# Designing a nanobody against an ECF sigma factor

The target is an RNA polymerase sigma-70 factor of the ECF subfamily, from Actinomycetes.

Target sequence, possibly one domain of the protein: MACRTRQSVIEVDLEALRRGDDIAFLELVNAYHPTLLRLALVYSPSREVAEEAVQETWIAVLRALDGFEGRSTLRTWICRILINTARRRSAAENRSLPFSSVADGDDTPAVEPERFLRSGPYAGHWASPLHDWSTIPEHTLLAGELQDVVARAIAALSDNQRVVITLRDVEGWTSDEVCELLGVDAGHQRVILHRARSRVRAALERYLSPEVTGV

Starting nanobody, numbered sequentially along the chain: QVQLVETGGGLVQAGGSLRLSCVASGGSGIIYAMGWFRQAPGKERDFVAGINTFTGSTYYQDSVKGRFTISRDNAKNTVYLQMNSLKPEDTAVYYCKASSLTFRGGAGVYAVWGRGTLVTVSS

A model of the two together, with the target as the first chain:
Amino acid sequence: MACRTRQSVIEVDLEALRRGDDIAFLELVNAYHPTLLRLALVYSPSREVAEEAVQETWIAVLRALDGFEGRSTLRTWICRILINTARRRSAAENRSLPFSSVADGDDTPAVEPERFLRSGPYAGHWASPLHDWSTIPEHTLLAGELQDVVARAIAALSDNQRVVITLRDVEGWTSDEVCELLGVDAGHQRVILHRARSRVRAALERYLSPEVTGV
Amino acid sequence: QVQLVETGGGLVQAGGSLRLSCVASGGSGIIYAMGWFRQAPGKERDFVAGINTFTGSTYYQDSVKGRFTISRDNAKNTVYLQMNSLKPEDTAVYYCKASSLTFRGGAGVYAVWGRGTLVTVSS
């Protein structure tokens, strides 16, 4: 059975948030800060810039919360603010962005995989099993090792693939939510997700094959 | 880190008025809300009024609406509570609170409290 971490939308007391209730806001930050940082790392040239984008996002959320109309979930709205913030900051640095052109994805990672593994949020946030991967052997001793293999495989994906698999399989977002957030159609998302899953599955199969000498 | 200092408490007759002030100074992080809580003897600390420091939107406990007004001096980082038509049940220690967002070592949200000022409303 797949175990989800924070994929469920937390129950949010919106009136408390608007009043500046620090307990309500702390719950919001704890629920979504890891997701925001994972996304910002894809959109940013360095961890420092990603952290600044996340900080700017939280400030923007605080300023704009009175105007939140509930047309989307709060999670989607906050993540949209992050993506827009990261796009603006990365445009000033002439960096290529995920989904910066229609339907085109670069299968080559834009940043070093080590950045995602060493610098953090993925290292601490892979506790949940991925969805729809029931063919993976059910060895409890292997759960942590499998999570590490998955994290490395995701870090090696292209930016587009990493964003989609992270939202869909790590964060548990629906196809419709991801389409709304990223501005991509369902067919395009499905292709990207399929490619991402295939690469991660191939990495897992290599790890689980005792006859393969790793390099 | 942030320090809050309340002034303006004291003894007043029922029906009277007081104005509390809270000055925020020092510290890092971003204060996004300030407000007032009160604690009567033997009771828990209750919300009285709050203000969003970005938008100026104000919020009140139902029992004080129409009698109390919270406001902020944008230039002085100071929050006021104008208390009119005071009742003996308003007797309490009034605490200023600031809600702060910090990014040292990751995102964190915490409260900063003043030491409180006593308001006594005599019947």
């Amino acid at each position: 059975m797949a175990c989800r971490t924070r994929q469920s939308v937390i129950e949010v007391d919106l009136e408390a948030l608007r009043r500046g209730d620090d307990i309500a806001f702390l719950e919001l930050v704890n629920a979504y800060h890891p997701t925001l940082l994972r996304l910002a790392l894809v959109y940013s040239p360095s961890r420092e810039v990603a952290e600044e984008a996340v900080q700017e996002t939280w400030i923007a959320v605080l300023r704009a919360l009175d105007g939140f109309e509930g047309r989307s979930t709060l999670r989607t709205w906050i993540c949209r603010i992050l993506i827009n913030t990261a796009r603006r900051r990365s445009a000033a640095e002439n960096r290529s962005l995920p989904f910066s052109s229609v339907a085109d994805g670069d299968d080559t990672p834009a940043v070093e995989p080590e950045r995602f593994l060493r610098s953090g949020p993925y290292a601490g946030h892979w506790a949940s099993p991925l969805h729809d991967w029931s063919t993976i052997p059910e060895h409890t001793l292997l759960a942590g090792e499998l999570q590490d293999v998955v994290a490395r495989a995701i870090a090696a994906l292209s930016d587009n693939q990493r964003v989609v698999i992270t939202l869909r399989d790590v964060e548990g977002w629906t196809s419709d939510e991801v389409c709304e957030l990223l501005g991509v159609d369902a067919g395009h998302q499905r292709v990207i997700l399929h490619r991402a899953r295939s690469r991660v599955r191939a990495a897992l199969e290599r790890y689980l094959s005792p006859e393969v000498t790793g390099v | 880190q942030v320090q809050l200092v309340e002034t303006g408490g004291g003894l007043v007759q029922a029906g009277g008025s007081l104005r509390l002030s809270c000055v925020a100074s020092g510290g890092s992080g971003i204060i996004y809300a300030m407000g007032w809580f009160r604690q009567a003897p033997g009771k828990e600390r209750d919300f009285v009024a709050g203000i969003n420091t970005f938008t100026g939107s104000t919020y009140y406990q139902d029992s004080v609406k129409g009698r109390f007004t919270i406001s902020r001096d944008n230039a002085k980082n100071t929050v006021y509570l104008q208390m009119n038509s005071l009742k003996p049940e308003d007797t309490a220690v009034y605490y200023c609170k600031a809600s702060s967002l910090t990014f040292r070592g990751g995102a964190g949200v915490y409260a900063v409290w003043g030491r409180g000022t006593l308001v006594t409303v005599s019947s």

Every structure and outcome here is a computer prediction, and none has been measured in a laboratory.

## Asn52Thr and Tyr59Lys

What happens when the binder's CDR2 takes Asn52Thr and Tyr59Lys? Predicted binding is weaker than for the starting design, which remains the running best. In that design, Asn52 only grazes the target, while Tyr59 rests against the target's Arg18 and Arg19 and hydrogen-bonds to its Arg18 backbone and Asp66. The candidate has no reliable pose. A lysine beside those arginines may be repelled, but the two substitutions cannot be judged separately.

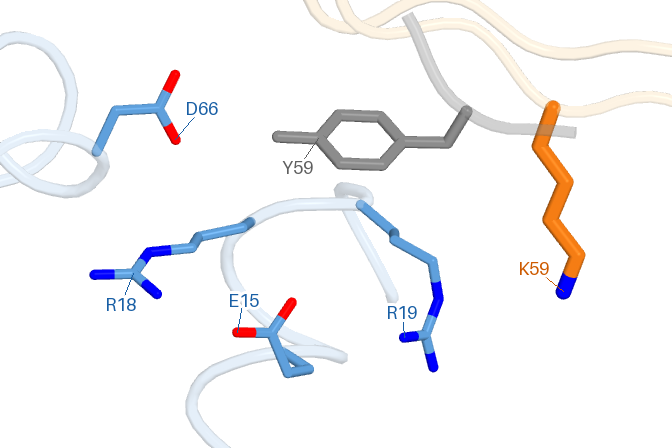
Tyr59Lys is shown with the old side chain in gray, the new one in orange, and the target's Glu15, Arg18, Arg19 and Asp66 in blue. Only one of the repeated predictions is pictured each time, with dashes for its possible hydrogen bonds; the text follows the consensus of the predictions, so the two can differ.

## Tyr59Ser and Ala111Tyr

How does the binder fare with Tyr59Ser in CDR2 and Ala111Tyr in CDR3? Computed binding hardly changes, and neither is kept. The short serine gives up the tyrosine's contacts, while Tyr111, like alanine, only brushes the target's Asp22.

Elsewhere, the binder's Thr55 and Ser57 lose their hydrogen bonds to the target's Asp66, and its Tyr32 leaves the target's Leu62. New hydrogen bonds join the binder's Tyr32 and Ser99 to Asp22, and its Asn52 to the target's Leu17 backbone. Gains and losses may roughly cancel.

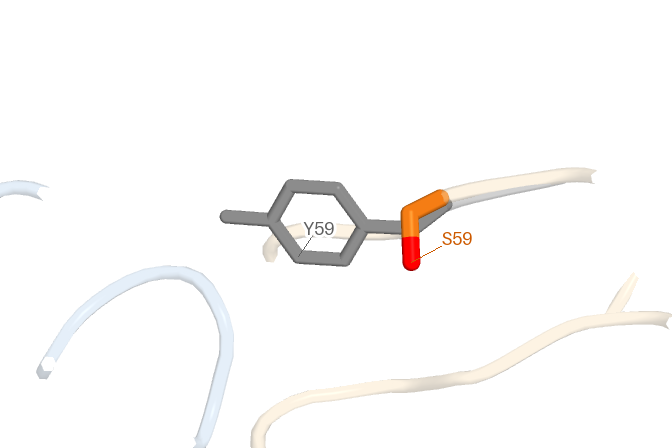
Tyr59Ser is shown with the old binder laid onto the new pose and no target residue near enough to draw.

## Tyr59Phe and Lys97Ile

What about Tyr59Phe together with Lys97Ile in CDR3? The pair is expected to hurt, so the starting design stays. Phenylalanine retains the ring but lacks tyrosine's hydrogen-bonding hydroxyl, and isoleucine cannot make Lys97's salt bridge with the target's Asp22. Losing that charge pair is a plausible cause, though the model offers no dependable pose to check.

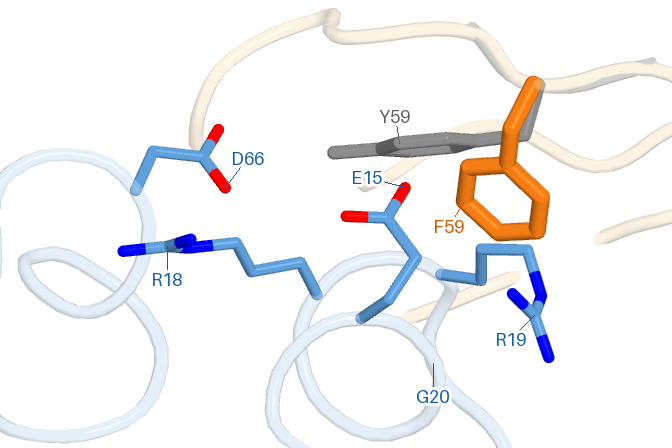
Tyr59Phe appears near the target's Arg18, Arg19 and Asp66, with the variant laid onto the earlier design's pose.

## Tyr59Val and Phe103Leu

How do the smaller side chains of Tyr59Val and Phe103Leu compare? This candidate is less likely to bind, by the model, and is set aside. Phe103 in CDR3 lies against the target's Gln55 and Trp58, a surface that may suit a flat ring better than leucine. Valine also removes the ring and hydroxyl at position 59. With the pose uncertain, either could be responsible.

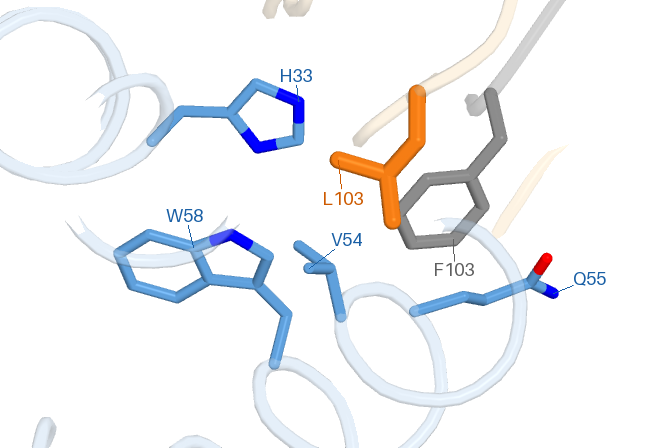
Phe103Leu is shown with the target's His33, Val54, Gln55 and Trp58.

## Thr55Lys and Val109Tyr

What follows from Thr55Lys in CDR2 and Val109Tyr in CDR3? Computed binding goes down, and the running best is unchanged. Thr55 hydrogen-bonds to the target's Asp66, and Val109 nestles against the target's Asp22, Phe25 and Leu26. Lysine could in principle pair with Asp66, but no convincing pose emerges. The much larger tyrosine may crowd the space that valine fills.

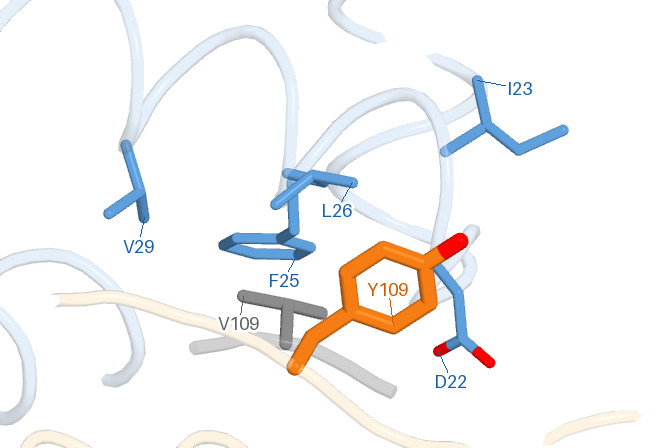
Val109Tyr sits among the target's Asp22, Ile23, Phe25, Leu26 and Val29.

## Tyr59Trp and Val109Tyr

And if Val109Tyr comes with Tyr59Trp? The combination is predicted to destabilize the complex and is dropped. It adds bulk beside both the target's Arg18 and Arg19 and its Phe25 and Leu26, and the model cannot place the binder with confidence. Val109Tyr is common to this setback and the previous one, which makes it suspect without isolating it.

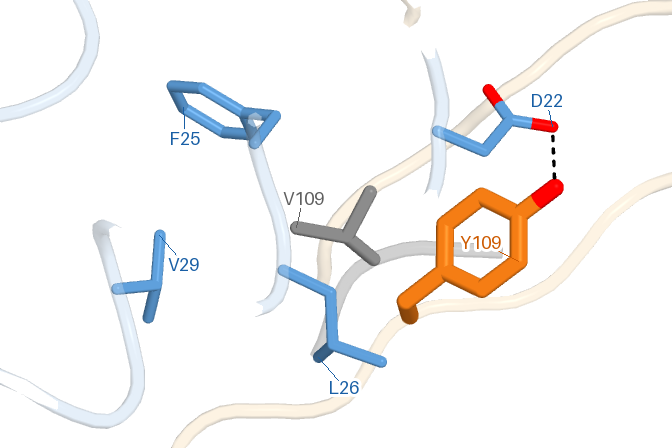
Val109Tyr is drawn beside the target's Asp22, Phe25, Leu26 and Val29.

## Asn52Lys

What does Asn52Lys do alone in CDR2? Predicted binding is stronger, and this candidate becomes the running best. Asparagine only skims the target's Arg18, Leu62 and Asp66. The longer, positively charged lysine forms a salt bridge with Asp66, lies along Arg18 and hydrogen-bonds to its backbone. Reach and complementary charge probably explain the gain. Meanwhile, the binder's Phe54 picks up the target's Ile59, and its Ala33 and Ser99 loosen their contacts with the target's Gly20.

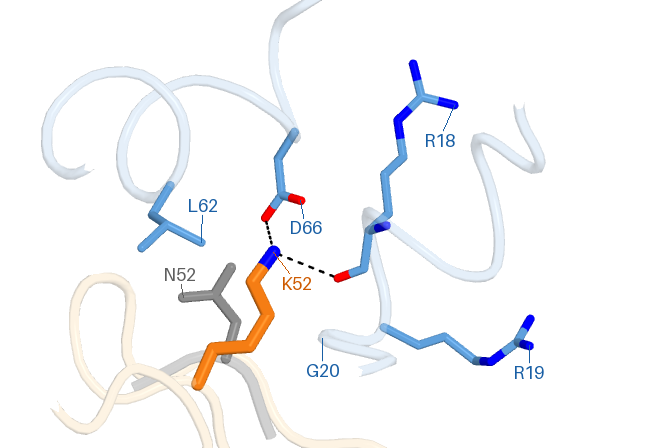
Asn52Lys is shown with the target's Arg18, Arg19, Gly20, Leu62 and Asp66.

## Tyr32Glu and Phe54Trp

How does the Lys52 design respond to Tyr32Glu in CDR1 and Phe54Trp in CDR2? Computed binding goes down sharply, and neither is adopted. Tyr32 covers the target's Gly20, Phe25 and Leu62, while Phe54 meets its Ile59, Leu62 and Arg63. Glutamate brings charge to a largely nonpolar patch, and tryptophan needs more room. Either might account for the lack of a trustworthy pose.

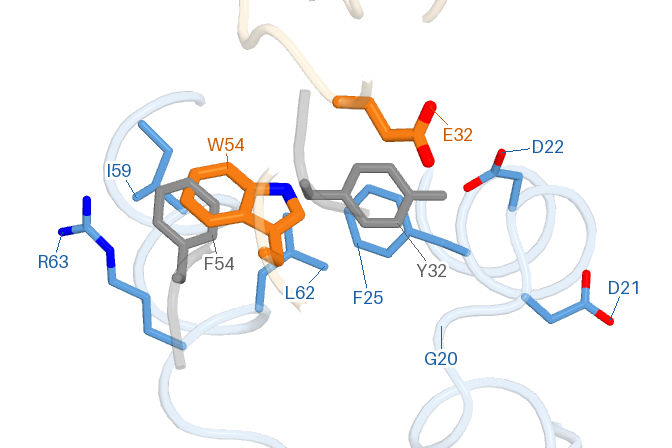
Phe54Trp and Tyr32Glu appear with the target's Gly20, Asp22, Phe25, Ile59, Leu62 and Arg63.

## Phe54Tyr and Val109Phe

What is the effect of Phe54Tyr with Val109Phe? The candidate is far less likely to bind, by the model, so the running best stands. Tyrosine adds a hydroxyl to the ring lying by the target's Ile59, Leu62 and Arg63. Phenylalanine replaces a compact valine against the target's Phe25 and Leu26. The pose is unresolved, and although crowding at position 109 would fit the Val109Tyr results, Tyr54 may contribute too.

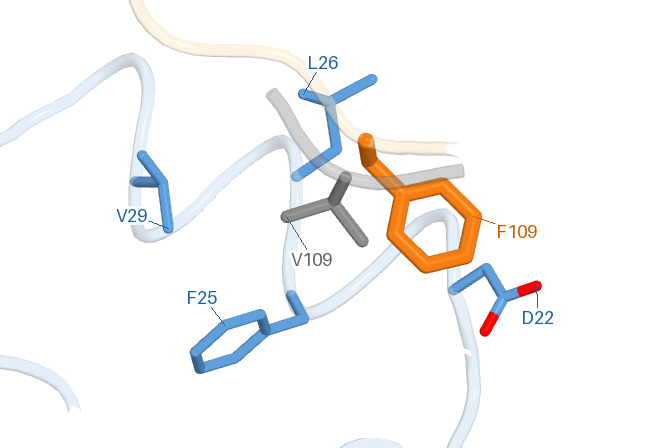
Val109Phe is shown against the target's Asp22, Phe25, Leu26 and Val29.

## Phe103Tyr

Does the single hydroxyl added by Phe103Tyr matter? It is expected to hurt badly and is not kept. In the running best, Phe103 fits against the target's His33, Gln55 and Trp58, whereas the tyrosine version finds no reliable pose. The hydroxyl may lack room, or be buried without a hydrogen-bond partner. With the earlier leucine candidate, this suggests a site that is particular about shape.

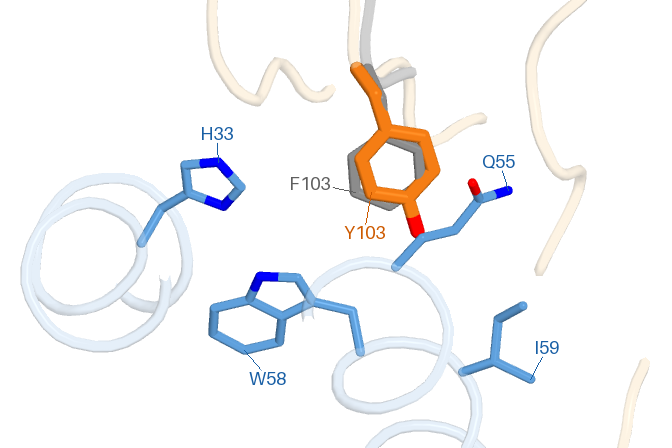
Phe103Tyr is drawn with the target's His33, Gln55, Trp58 and Ile59.

## Ser28Thr

What does Ser28Thr change in CDR1? Predicted binding is about the same, and serine stays. Neither side chain makes lasting contact with the target, so threonine's extra methyl group probably has nothing to act on.

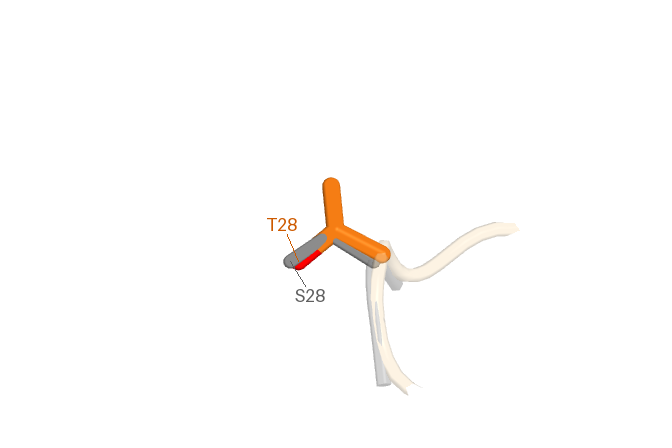
Ser28Thr is shown with no target residue close enough to draw.

## Tyr32Asn and Ser99His

How do Tyr32Asn in CDR1 and Ser99His in CDR3 fare together? They are predicted to destabilize the complex greatly, and both are discarded. Asparagine is small and polar, a likely poor replacement for a ring spanning the target's Gly20, Phe25 and Leu62. Histidine adds bulk where Ser99 just brushes the target's Gly20 and Asp22. No dependable pose shows which matters more.

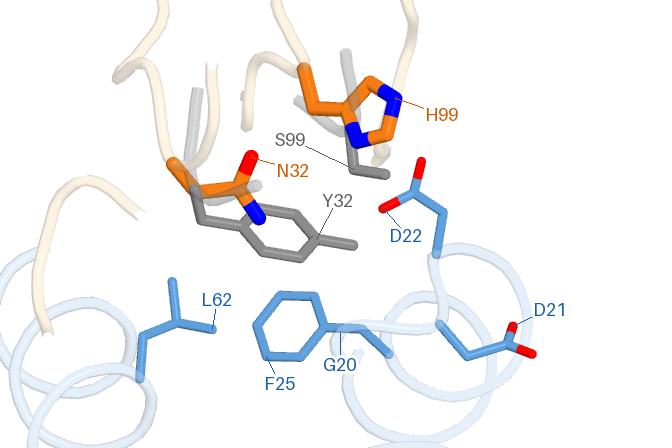
Tyr32Asn and Ser99His appear near the target's Gly20, Asp22, Phe25 and Leu62.

## Tyr32Ile and Phe54Val

What if Tyr32Ile and Phe54Val exchange two rings for branched side chains? Predicted binding is much weaker, leaving the running best in place. The original rings both touch the target's Leu62, with Tyr32 extending to its Phe25 and Phe54 to its Ile59 and Arg63. The replacements are nonpolar but may be too short to cover this surface, an inference with no settled pose behind it.

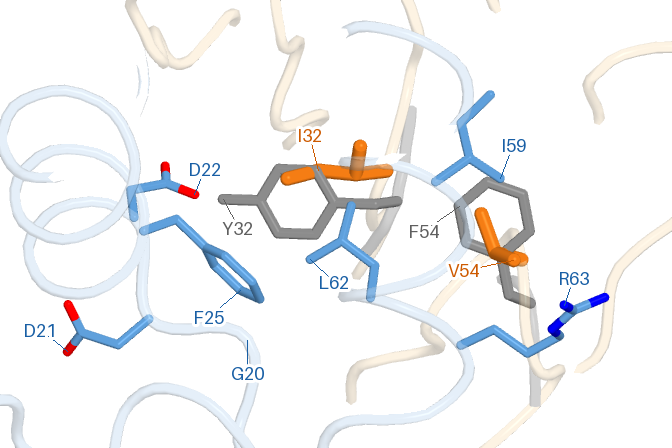
Phe54Val and Tyr32Ile are shown with the target's Gly20, Phe25, Ile59, Leu62 and Arg63.

## Tyr59Phe and Ser99Ala

What comes of removing two hydroxyls with Tyr59Phe and Ser99Ala? Computed binding goes up, and both join Lys52 in the running best. Phe59 keeps tyrosine's contact with the target's Arg19 but loses the hydrogen bond to its Arg18 backbone. Ala99, like serine, only grazes the target's Gly20 and Asp22. The binder's Lys52 now also rests on Arg19, while its Phe54 leaves the target's Ile59.

These contacts do not clearly explain the gain or assign it to either substitution. Tyr59Phe was also in a weaker candidate, but that one lacked Lys52 and had lost Lys97.

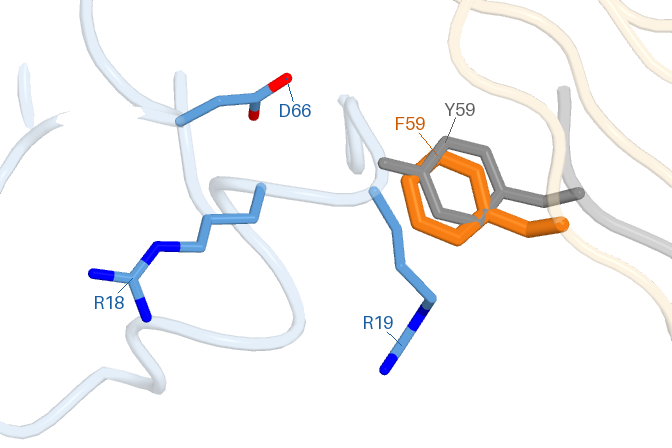
Tyr59Phe is drawn with the target's Arg18, Arg19 and Asp66.

## Phe54Leu and Ser100Val

What do Phe54Leu in CDR2 and Ser100Val in CDR3 bring? The pair is expected to help, and both are carried into the running best. Leucine preserves phenylalanine's contacts with the target's Leu62 and Arg63, and the binder's neighboring Thr55 now leans on Arg63. Position 100 has no steady target contact before or after, so any effect there is presumably indirect, perhaps through the shape of the loop.

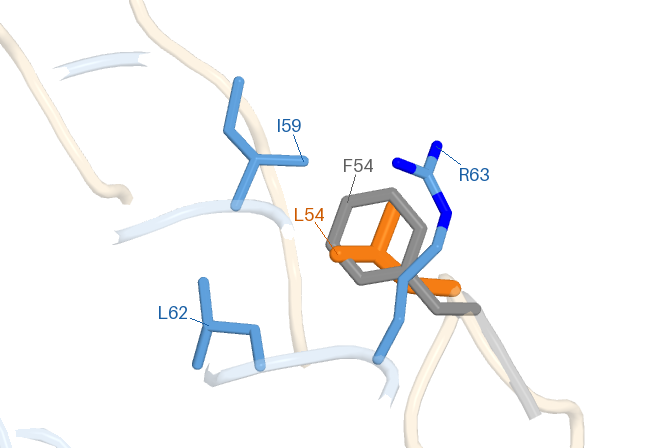
Phe54Leu is shown beside the target's Ile59, Leu62 and Arg63.

## Leu54Phe

What happens if Leu54Phe restores the ring while Val100 stays? Computed binding is essentially unchanged, so leucine is retained. Both side chains meet the target's Leu62 and Arg63, although the binder's Thr55 now loses Arg63 and its Ala111 loses the target's Asp22. The near tie points to Ser100Val as the likelier source of the previous gain, for reasons the contacts do not reveal.

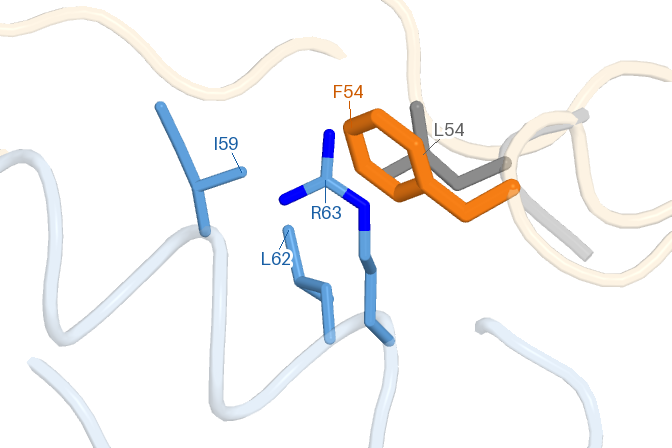
Leu54Phe is shown beside the target's Ile59, Leu62 and Arg63.

## Tyr32Glu

What does Tyr32Glu do on its own? The candidate is much less likely to bind, by the model, and tyrosine stays. The ring's fit against the target's Gly20, Phe25 and Leu62 gives way to an uncertain pose, and this time one substitution is responsible. Lost ring packing is a reason that also fits the asparagine and isoleucine candidates. Repulsion from the target's nearby Asp21 and Asp22 may add to the cost for glutamate.

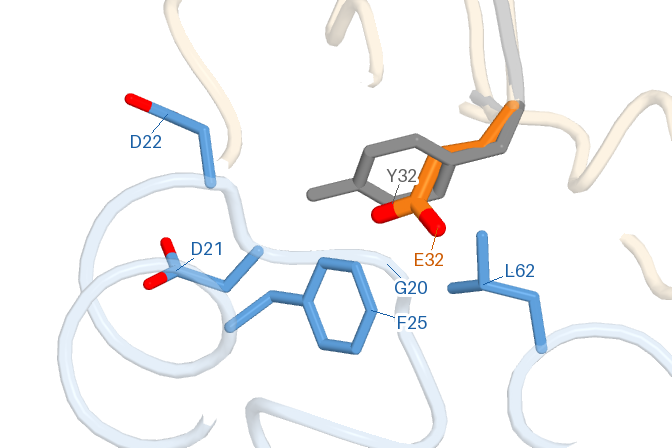
Tyr32Glu appears near the target's Gly20, Asp21, Asp22, Phe25 and Leu62, with the variant laid onto the earlier design's pose.

## Val109Ile and Ala111Pro

How does CDR3 respond to Val109Ile and Ala111Pro? Computed binding goes down steeply, and neither is kept. Val109 sits against the target's Asp22, Phe25, Leu26 and Val29, and Ala111 also touches Asp22. Isoleucine's extra carbon may overfill the site, or proline may distort the loop's backbone. Without a credible pose, these explanations cannot be separated.

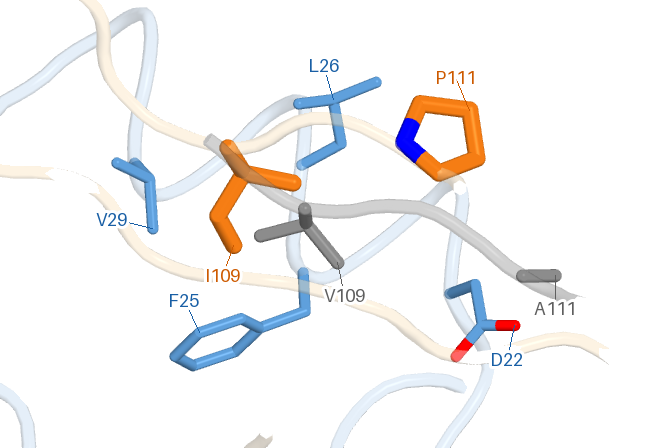
Val109Ile and Ala111Pro are shown with the target's Asp22, Phe25, Leu26 and Val29.

## The resulting design

The overall best carries Asn52Lys, Phe54Leu, Tyr59Phe, Ser99Ala and Ser100Val. Its predicted binding is much stronger than that of the starting design, and the model is moderately confident in its interface.

Final sequence: QVQLVETGGGLVQAGGSLRLSCVASGGSGIIYAMGWFRQAPGKERDFVAGIKTLTGSTFYQDSVKGRFTISRDNAKNTVYLQMNSLKPEDTAVYYCKAAVLTFRGGAGVYAVWGRGTLVTVSS

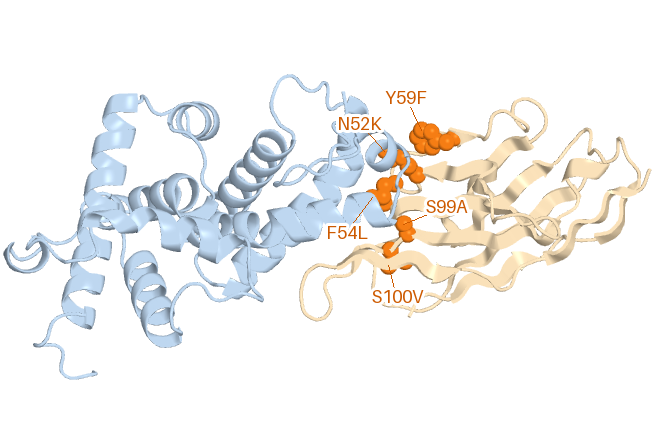
The whole final complex is shown with the target in pale blue, the binder in pale orange and the side chains that differ from the start as orange spheres.

## What this target wants from a binder

The predictions favor a binder that covers a mostly helical, nonpolar surface and pairs with the acidic residues beside it. The clearest preferences, each supported by a single substitution, are at binder positions 52, 32 and 103. Lys52 reaches the target's Asp66 and Arg18 backbone, Tyr32 spans its Gly20, Phe25 and Leu62, and Phe103 lies against its Gln55 and Trp58.

The binder's Lys97, paired with the target's Asp22, and its compact Val109, against Phe25 and Leu26, also look worth keeping, though they are only ever changed alongside another residue. Binder position 54 accepts leucine or phenylalanine against the target's Leu62 and Arg63. The best design also has Phe59 on the target's Arg19, a small Ala99 beside its Asp22, and Val100, which may act indirectly. Supporting contacts include the binder's Ser57 with Asp66 and its Leu101 with Phe25, Trp58 and Leu62.

The predictions argue most firmly against glutamate at binder position 32 and tyrosine at 103. More tentatively, they disfavor other replacements of the Tyr32 ring, loss of the charge at 97, anything larger than valine at 109, and proline at 111.